# Side-chain substitutions in a minibinder against NudE

The site on the ADP compounds hydrolase NudE, from Pseudomonadota, posed a mixed chemical problem. Leucine, isoleucine and proline side chains lay among charged residues and exposed backbone, so a binder had to cover nonpolar surface while accommodating the polar groups beside it.

Target sequence: MSPVPQIQKVQPLMQSRLFAIEAVDLLFENGQACTFERLVGQGEGAVMVVPVLSPERLLVVREYAVGVERYELGFVKGRIDAGESPEEAARRELREEIGLDARRLDILKTVSLTPAYSNYRTHLFMASELFPSPLTGDEPEPLEIIEWPTGELARLREASDFTDARSVLATYLFEERIAI

Starting 66-residue minibinder: SLDEKYAEYAAAFGLTPEEIQAAIEGVASGDPEIRDRFAALLKAKGVGPTAIQAFLILLRQYRRRR

Modelled complex:
């Protein structure tokens, strides 16, 4: 294993309810010392779940995204709670957000968002053989659910309000999985 | 099986098998009056609006197969 830079010091810079920033002093093998800043993620990361009605139809959700100040198209998603597996979180979020569970849950990929700045990870799933199993959630408003033909995912990726990289990636991974 | 699916749906919403069977047949037919009555029934049983949307979508998947 090649040597990684040595962490010399970690210093907290800021903390809010959801976010923390740290300065990290690194010493590289070549003797160079640099300070980097990073976001510290909370907990075990997140899940995103593509609800699959059939090989021909998915469910897309529309939800307000405060970071971009607009409603965005995407899939079911949420944080993993302490002590939850990613699979348990995926089922819980599906039940809380759209009132469904799935008899089959397949991992598509686990991804980072911005690894240069954050250790936050998202586990991408597809959920199939869906059935009603509502669970009370804490969403501030109802989500809009949109049925989307799987043959039209390229059009979804062109939509100006479908911009989350995880959602875009999930459509490609879904297409790859179904093609086999 | 279909009978098993009906029982699961009925249990999830506190409906009789007859109620869910009638809803499946009516929603699959595309009759908006039946859809709206069933949505109102679910609302009266405390089902949230997003879950109602999702359930109606699932019912449309059950095209007449019998």
């Amino acid at each position: 294993m090649s040597p990684v830079p040595q962490i010399q010091k970690v210093q907290p810079l800021m903390q809010s309810r959801l976010f923390a920033i740290e300065a990290v002093d690194l010493l590289f093998e070549n003797g160079q010392a640099c300070t980097f800043e990073r976001l510290v993620g909370q907990g075990e990361g997140a899940v995103m779940v593509v609800p699959v009605l059939s090989p021909e139809r998915l469910l897309v959700v529309r939800e307000y995204a405060v970071g971009v100040e607009r409603y965005e198209l995407g899939f079911v998603k949420g944080r993993i709670d302490a002590g939850e597996s990613p699979e348990e979180a995926a089922r819980r979020e599906l039940r809380e957000e759209i009132g469904l569970d799935a008899r089959r849950l397949d991992i598509l990929k686990t991804v980072s968002l911005t690894p240069a700045y954050s250790n936050y990870r998202t586990h991408l799933f597809m959920a199939s053989e869906l059935f009603p199993s509502p669970l009370t959630g804490d969403e501030p408003e109802p989500l809009e659910i949109i049925e989307w033909p799987t043959g039209e995912l390229a059009r979804l990726r062109e939509a100006s309000d479908f911009t989350d990289a995880r959602s875009v990636l999930a459509t490609y991974l879904f297409e790859e999985r179904i093609a086999i | 099986s279909l009978d098993e699916k009906y029982a699961e749906y009925a249990a999830a919403f506190g409906l009789t098998p007859e109620e869910i069977q009638a809803a499946i047949e009516g929603v699959a037919s595309g009759d908006p009056e039946i859809r709206d009555r069933f949505a109102a029934l679910l609302k009266a049983k405390g089902v949230g609006p997003t879950a109602i949307q999702a359930f109606l979508i699932l019912l449309r998947q059950y095209r007449r197969r019998r």

Every structure and every effect on binding described here was computed, not measured.

At the start, binder helix 4 lay against target Leu53, Ile98, Leu100, Ile145 and their neighbours, while helix 1 met target Arg103, Phe131, Pro132 and Pro134. Each binder mutant was made from and compared with the baseline, the best design up to that point.

## Ala12→Val

Predicted binding strength for Ala12→Val was about level with the baseline. In helix 1, alanine had made no steady contact, whereas valine rested on target Pro132 and Pro134. The extra nonpolar contact brought no evident benefit, and the baseline stood.

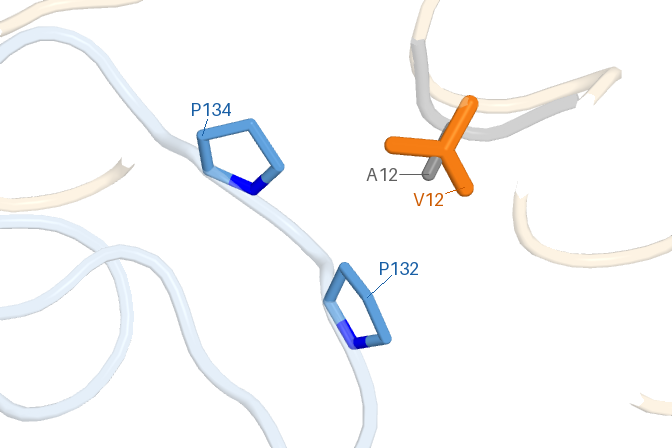
Ala12→Val, with the old side chain in gray, the new one in orange, and target Pro132 and Pro134 in blue. Each close-up shows one of several predicted models, with close polar atoms joined by dashes; the discussion ignores those that don't recur across predictions.

## Gln53→Asp

The Gln53→Asp mutant was predicted to bind about as strongly as the baseline and was not kept. This helix 4 glutamine had hydrogen-bonded to the backbone of target Leu143 and Ile145; the shorter aspartate only grazed Ile145. A new salt bridge from binder Arg64 to target Glu147 may have compensated.

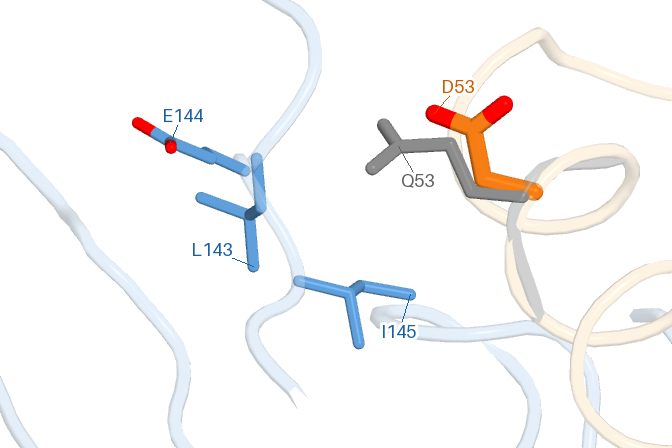
Gln53→Asp beside target Leu143, Glu144 and Ile145.

## Gln53→Met/Arg60→His

The sequence containing Gln53→Met/Arg60→His was modelled as binding far more loosely, with no reliable placement on the target. Methionine's side chain could not reproduce glutamine's hydrogen bonds, and the shorter, mostly neutral histidine was unlikely to keep arginine's salt bridge to target Glu147. Either substitution could have been responsible.

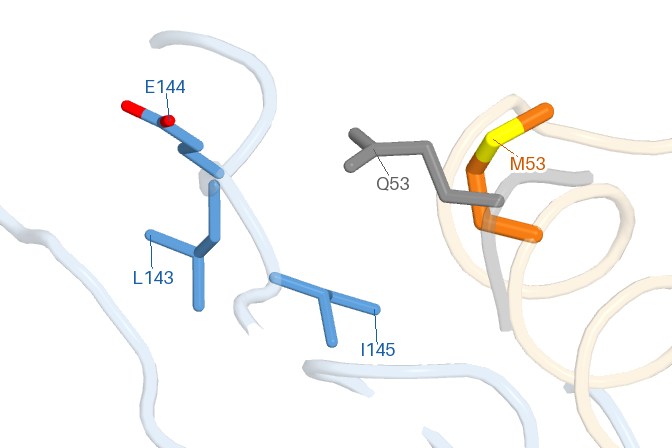
Gln53→Met laid onto the earlier design's pose, near target Leu143, Glu144 and Ile145.

## Leu58→Phe/Arg60→Leu

Computed binding strength for Leu58→Phe/Arg60→Leu fell far below the baseline, and the pose was uncertain. Binder Leu58, in helix 4, had nestled among target Leu100, Leu130, Phe131 and Pro132. A ring may have crowded that space, but the arginine that paired with target Glu147 was removed at the same time.

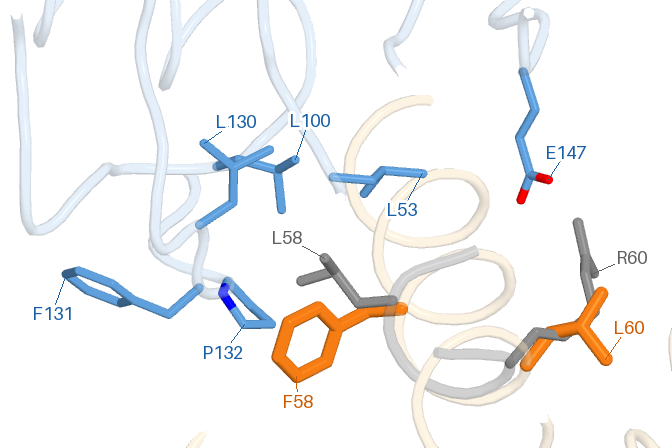
Leu58→Phe/Arg60→Leu with target Leu100, Leu130, Phe131, Pro132 and Glu147.

## Ala54→Leu

The Ala54→Leu mutant was predicted to bind far more weakly than the baseline and could not be placed with confidence. The alanine methyl in helix 4 had sat against target Ile98 and Leu100. Leucine matched their nonpolar character, so size was the likelier problem.

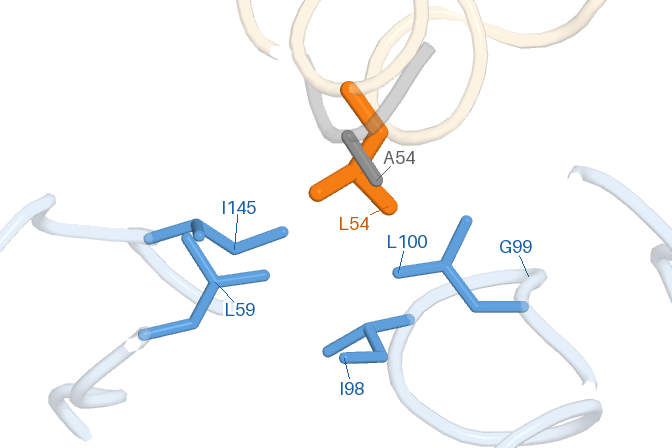
Ala54→Leu among target Leu59, Ile98, Leu100 and Ile145.

## Arg65→Glu

The sequence containing Arg65→Glu was modelled as binding more tightly and became the baseline. Neither residue, near the end of helix 4, touched the target steadily. Neighbouring binder Arg64 gained a salt bridge to target Glu147 and contact with target Arg57, while binder Ala54 lost contact with target Ile98. Reversing one charge in a run of arginines may have helped orient Arg64.

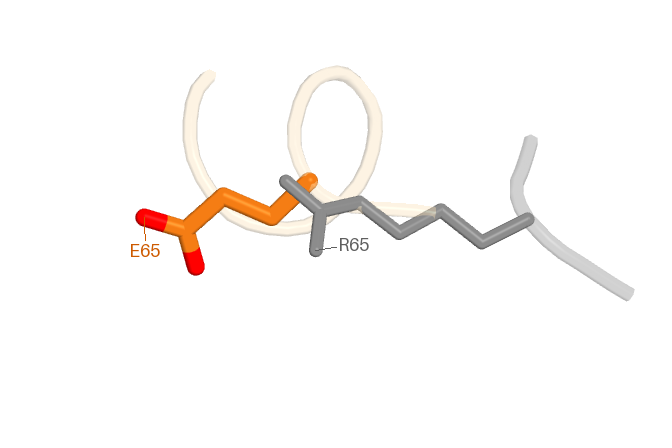
Arg65→Glu, with the old binder laid onto the new pose and no target residue close enough to draw.

## Phe13→Met/Ile57→Tyr

Predicted binding strength for Phe13→Met/Ile57→Tyr was far lower than for the baseline, and no dependable pose emerged. Binder Phe13 had met the target's proline loop, and binder Ile57 had fitted among target Leu53, Leu59, Ile145 and Glu147. Tyrosine may have been too bulky there, though losing the helix 1 ring could also have mattered.

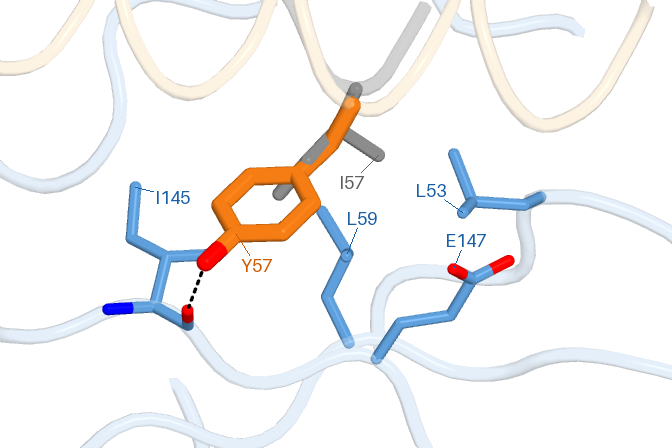
Ile57→Tyr among target Leu53, Leu59, Ile145 and Glu147.

## Thr50→Lys

The Thr50→Lys mutant was expected to bind far more weakly than the baseline. Early in helix 4, threonine had contacted target Ile98, Leu143 and Ile145 and hydrogen-bonded to the Leu143 backbone. Lysine still touched Ile98 but reached toward target Glu97, the Glu96 backbone and Glu139, forming a salt bridge with the last. Binder Gln53 also lost its bond to target Leu143, and the new polar contacts apparently could not replace the close fit.

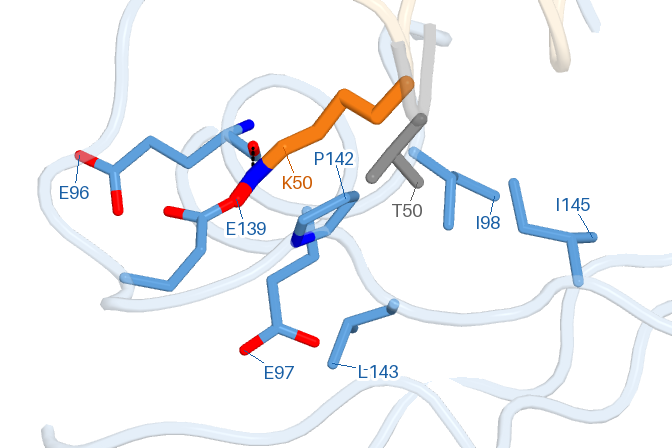
Thr50→Lys with target Glu96, Ile98, Glu139, Leu143 and Ile145.

## Glu8→Arg/Gly48→Lys/Thr50→Lys

The sequence containing Glu8→Arg/Gly48→Lys/Thr50→Lys was modelled as binding far more loosely. Binder Lys50 again turned toward target Glu96 and Glu139, while binder Arg8 and the loop residue Lys48 found no steady partner. The salt bridge from binder Glu8 to target Arg103 vanished, as did both of binder Gln53's bonds to the target backbone. Thr50→Lys had been damaging alone and could have explained much of the result.

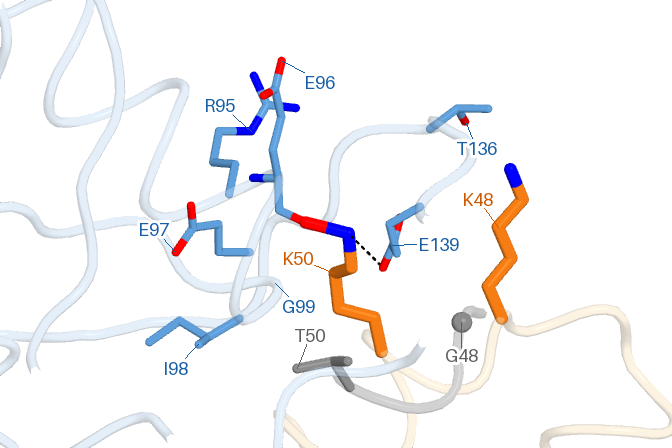
Thr50→Lys and Gly48→Lys near target Glu96, Glu97, Ile98 and Glu139.

## Glu8→Trp/Tyr9→Gly/Leu58→Ser

Computed binding strength for Glu8→Trp/Tyr9→Gly/Leu58→Ser was far below the baseline, without a trustworthy pose. The replaced side chains had engaged target Arg103, Pro132 and the patch around Leu100, respectively. Serine probably left that patch poorly covered and glycine may have loosened helix 1, but the effects were not separated.

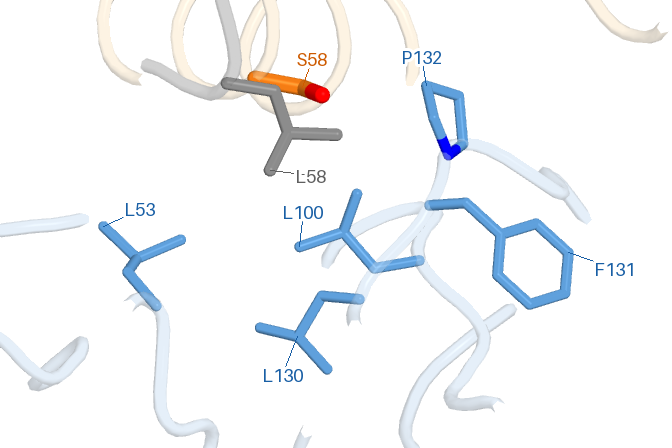
Leu58→Ser facing target Leu100, Leu130, Phe131 and Pro132.

## Phe55→Val/Gln61→Ile

The Phe55→Val/Gln61→Ile mutant was predicted to bind far more weakly than the baseline. Local contacts on helix 4 did not explain this: valine still met target Pro132, and isoleucine kept target Leu53 and added Arg57. However, binder Gln53 lost both bonds to the target backbone and binder Thr50 left target Ile145, suggesting that the helix had shifted.

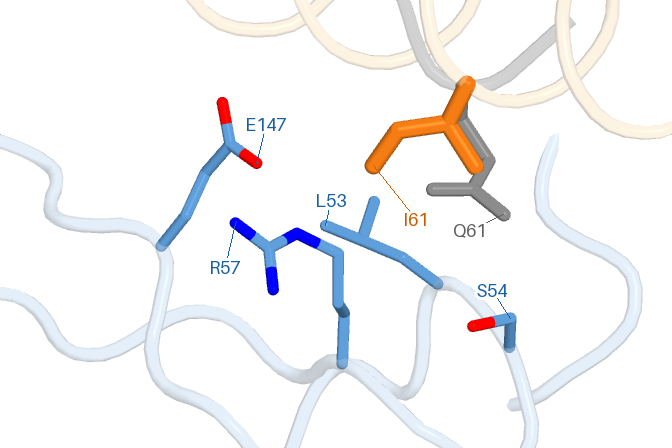
Gln61→Ile beside target Leu53, Ser54, Arg57 and Glu147.

## Ala10→Phe/Ala12→Val

The sequence containing Ala10→Phe/Ala12→Val was modelled as binding more tightly, and both substitutions were carried forward. Phenylalanine reached target Pro132 from a previously unengaged position, while valine made no steady contact. Binder Tyr9 replaced Glu8 as the partner of target Arg103, and binder Phe13 left Pro132. Since valine alone had been neutral on an earlier baseline, phenylalanine or the pair together may have reseated helix 1.

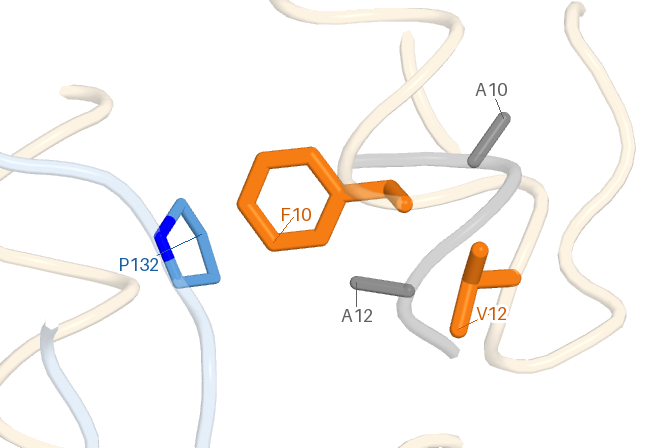
Ala10→Phe/Ala12→Val near target Pro132.

## Gln53→Leu/Ala54→Tyr

Predicted binding strength for Gln53→Leu/Ala54→Tyr was far lower than for the baseline, and the placement was unreliable. Leucine could not form glutamine's hydrogen bonds, and tyrosine put a large ring where a methyl had met target Leu100. This was consistent with crowding at binder position 54, without isolating it.

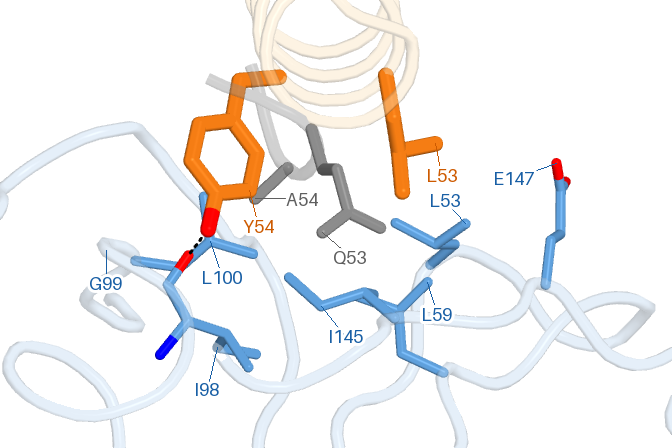
Gln53→Leu/Ala54→Tyr with target Leu59, Ile98, Leu100 and Ile145.

## Ser29→Ala/Phe38→Met/Ala51→Lys

The Ser29→Ala/Phe38→Met/Ala51→Lys mutant was predicted to bind more strongly and became the baseline. Binder positions 29 and 38, in helices 2 and 3, stayed off the interface. In helix 4, lysine lay against target Gly99 and Pro134, which alanine had only brushed. Binder Val12 and Phe13 settled onto target Pro132, while binder Tyr9 released target Arg103. Fuller coverage of the proline loop may have helped, though no single substitution could be credited.

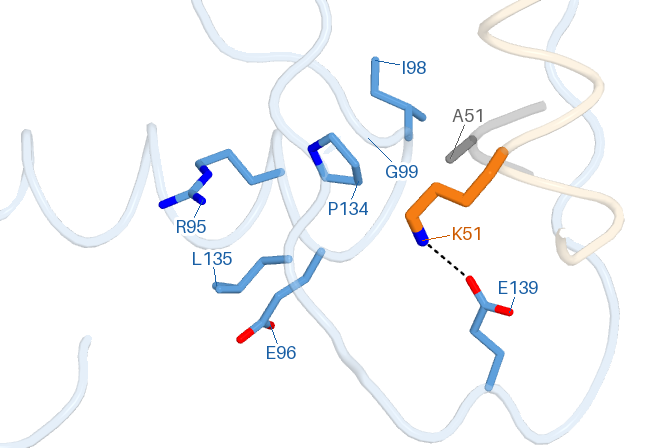
Ala51→Lys near target Ile98, Gly99 and Pro134.

## Tyr9→Trp

The sequence containing Tyr9→Trp was modelled as binding more loosely. Both rings rested on target Phe131 and Pro132 from helix 1, and binder Thr50 even gained contact with target Ile145. The contacts left the decline unexplained.

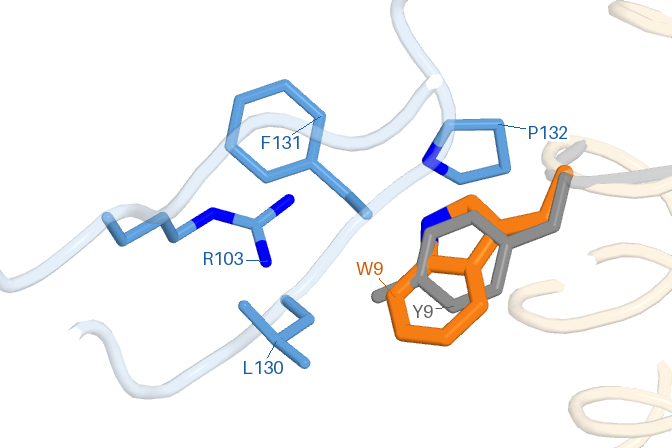
Tyr9→Trp beside target Arg103, Leu130, Phe131 and Pro132.

## Glu25→Asp/Arg35→Glu

Computed binding strength for Glu25→Asp/Arg35→Glu was higher than for the baseline, and both substitutions were kept. Neither position, in helices 2 and 3, contacted the target steadily before or after, although binder Leu58 regained contact with target Leu100. An indirect effect of charge or helix packing was plausible.

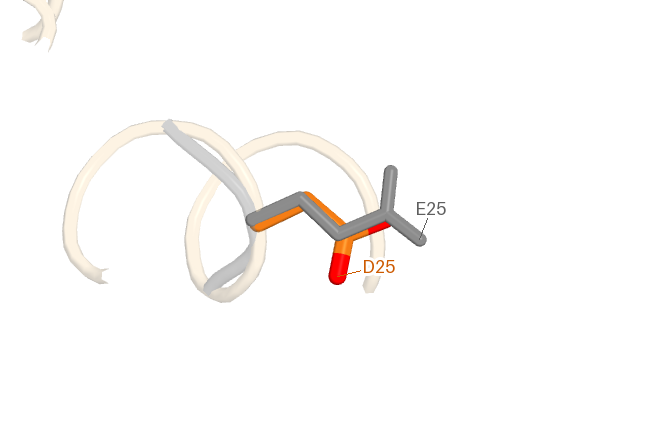
Glu25→Asp, with no target residue near enough to draw.

## Ile57→Phe/Gln61→Ile

The Ile57→Phe/Gln61→Ile mutant was expected to bind far more weakly than the baseline. Both original helix 4 residues had pressed against target Leu53; phenylalanine lost that contact and the new isoleucine only skimmed it. Binder Thr50 and Leu58 left target Ile98 and Leu100, respectively, and binder Gln53 lost its bond to target Ile145, suggesting a poorer fit along the helix.

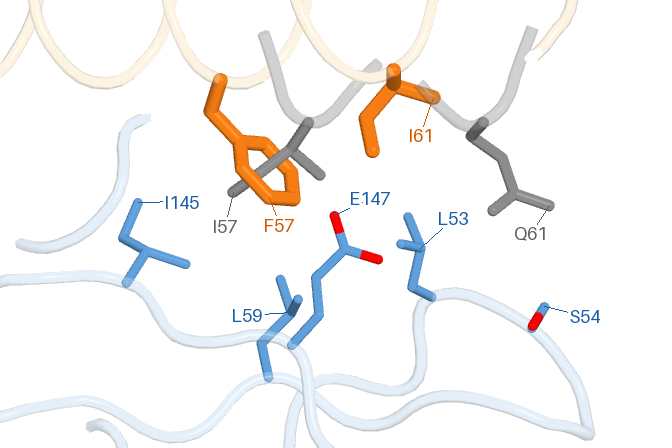
Ile57→Phe/Gln61→Ile with target Leu53, Leu59, Ile145 and Glu147.

## What this target wants from a binder

The best design carried Ala10→Phe/Ala12→Val/Glu25→Asp/Ser29→Ala/Arg35→Glu/Phe38→Met/Ala51→Lys/Arg65→Glu. It was predicted to bind far more strongly than the start, with a confidently modelled interface.

Final sequence: SLDEKYAEYFAVFGLTPEEIQAAIDGVAAGDPEIEDRMAALLKAKGVGPTKIQAFLILLRQYRRER

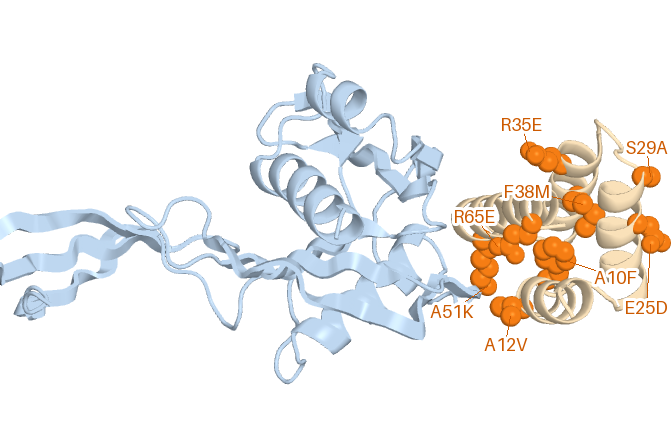
The whole final complex, with the target pale blue, the binder pale orange and side chains that differ from the start as orange spheres.

The predictions favored a closely seated helix 4, with compact Thr50 on target Ile98, a small alanine at position 54, and aliphatic Ile57 and Leu58 against the target's leucines. Binder Tyr9, Val12, Phe13 and Lys51 supplied rings and hydrocarbon chains to cover target Phe131, Pro132 and Pro134. Among the binder's polar residues, Gln61 lay on target Leu53, Arg60 and Arg64 paired with target Glu147, and Gln53 bonded to the target backbone, although aspartate was tolerated there. Two favored mutants also exchanged arginine for glutamate outside the interface.

The predictions disfavored lysine at binder position 50, added bulk at 54 and, less sharply, tryptophan at 9. Aromatic rings at 57 or 58, serine at 58, isoleucine at 61 and loss of Arg60 also accompanied large predicted losses, but each was tested only alongside other substitutions.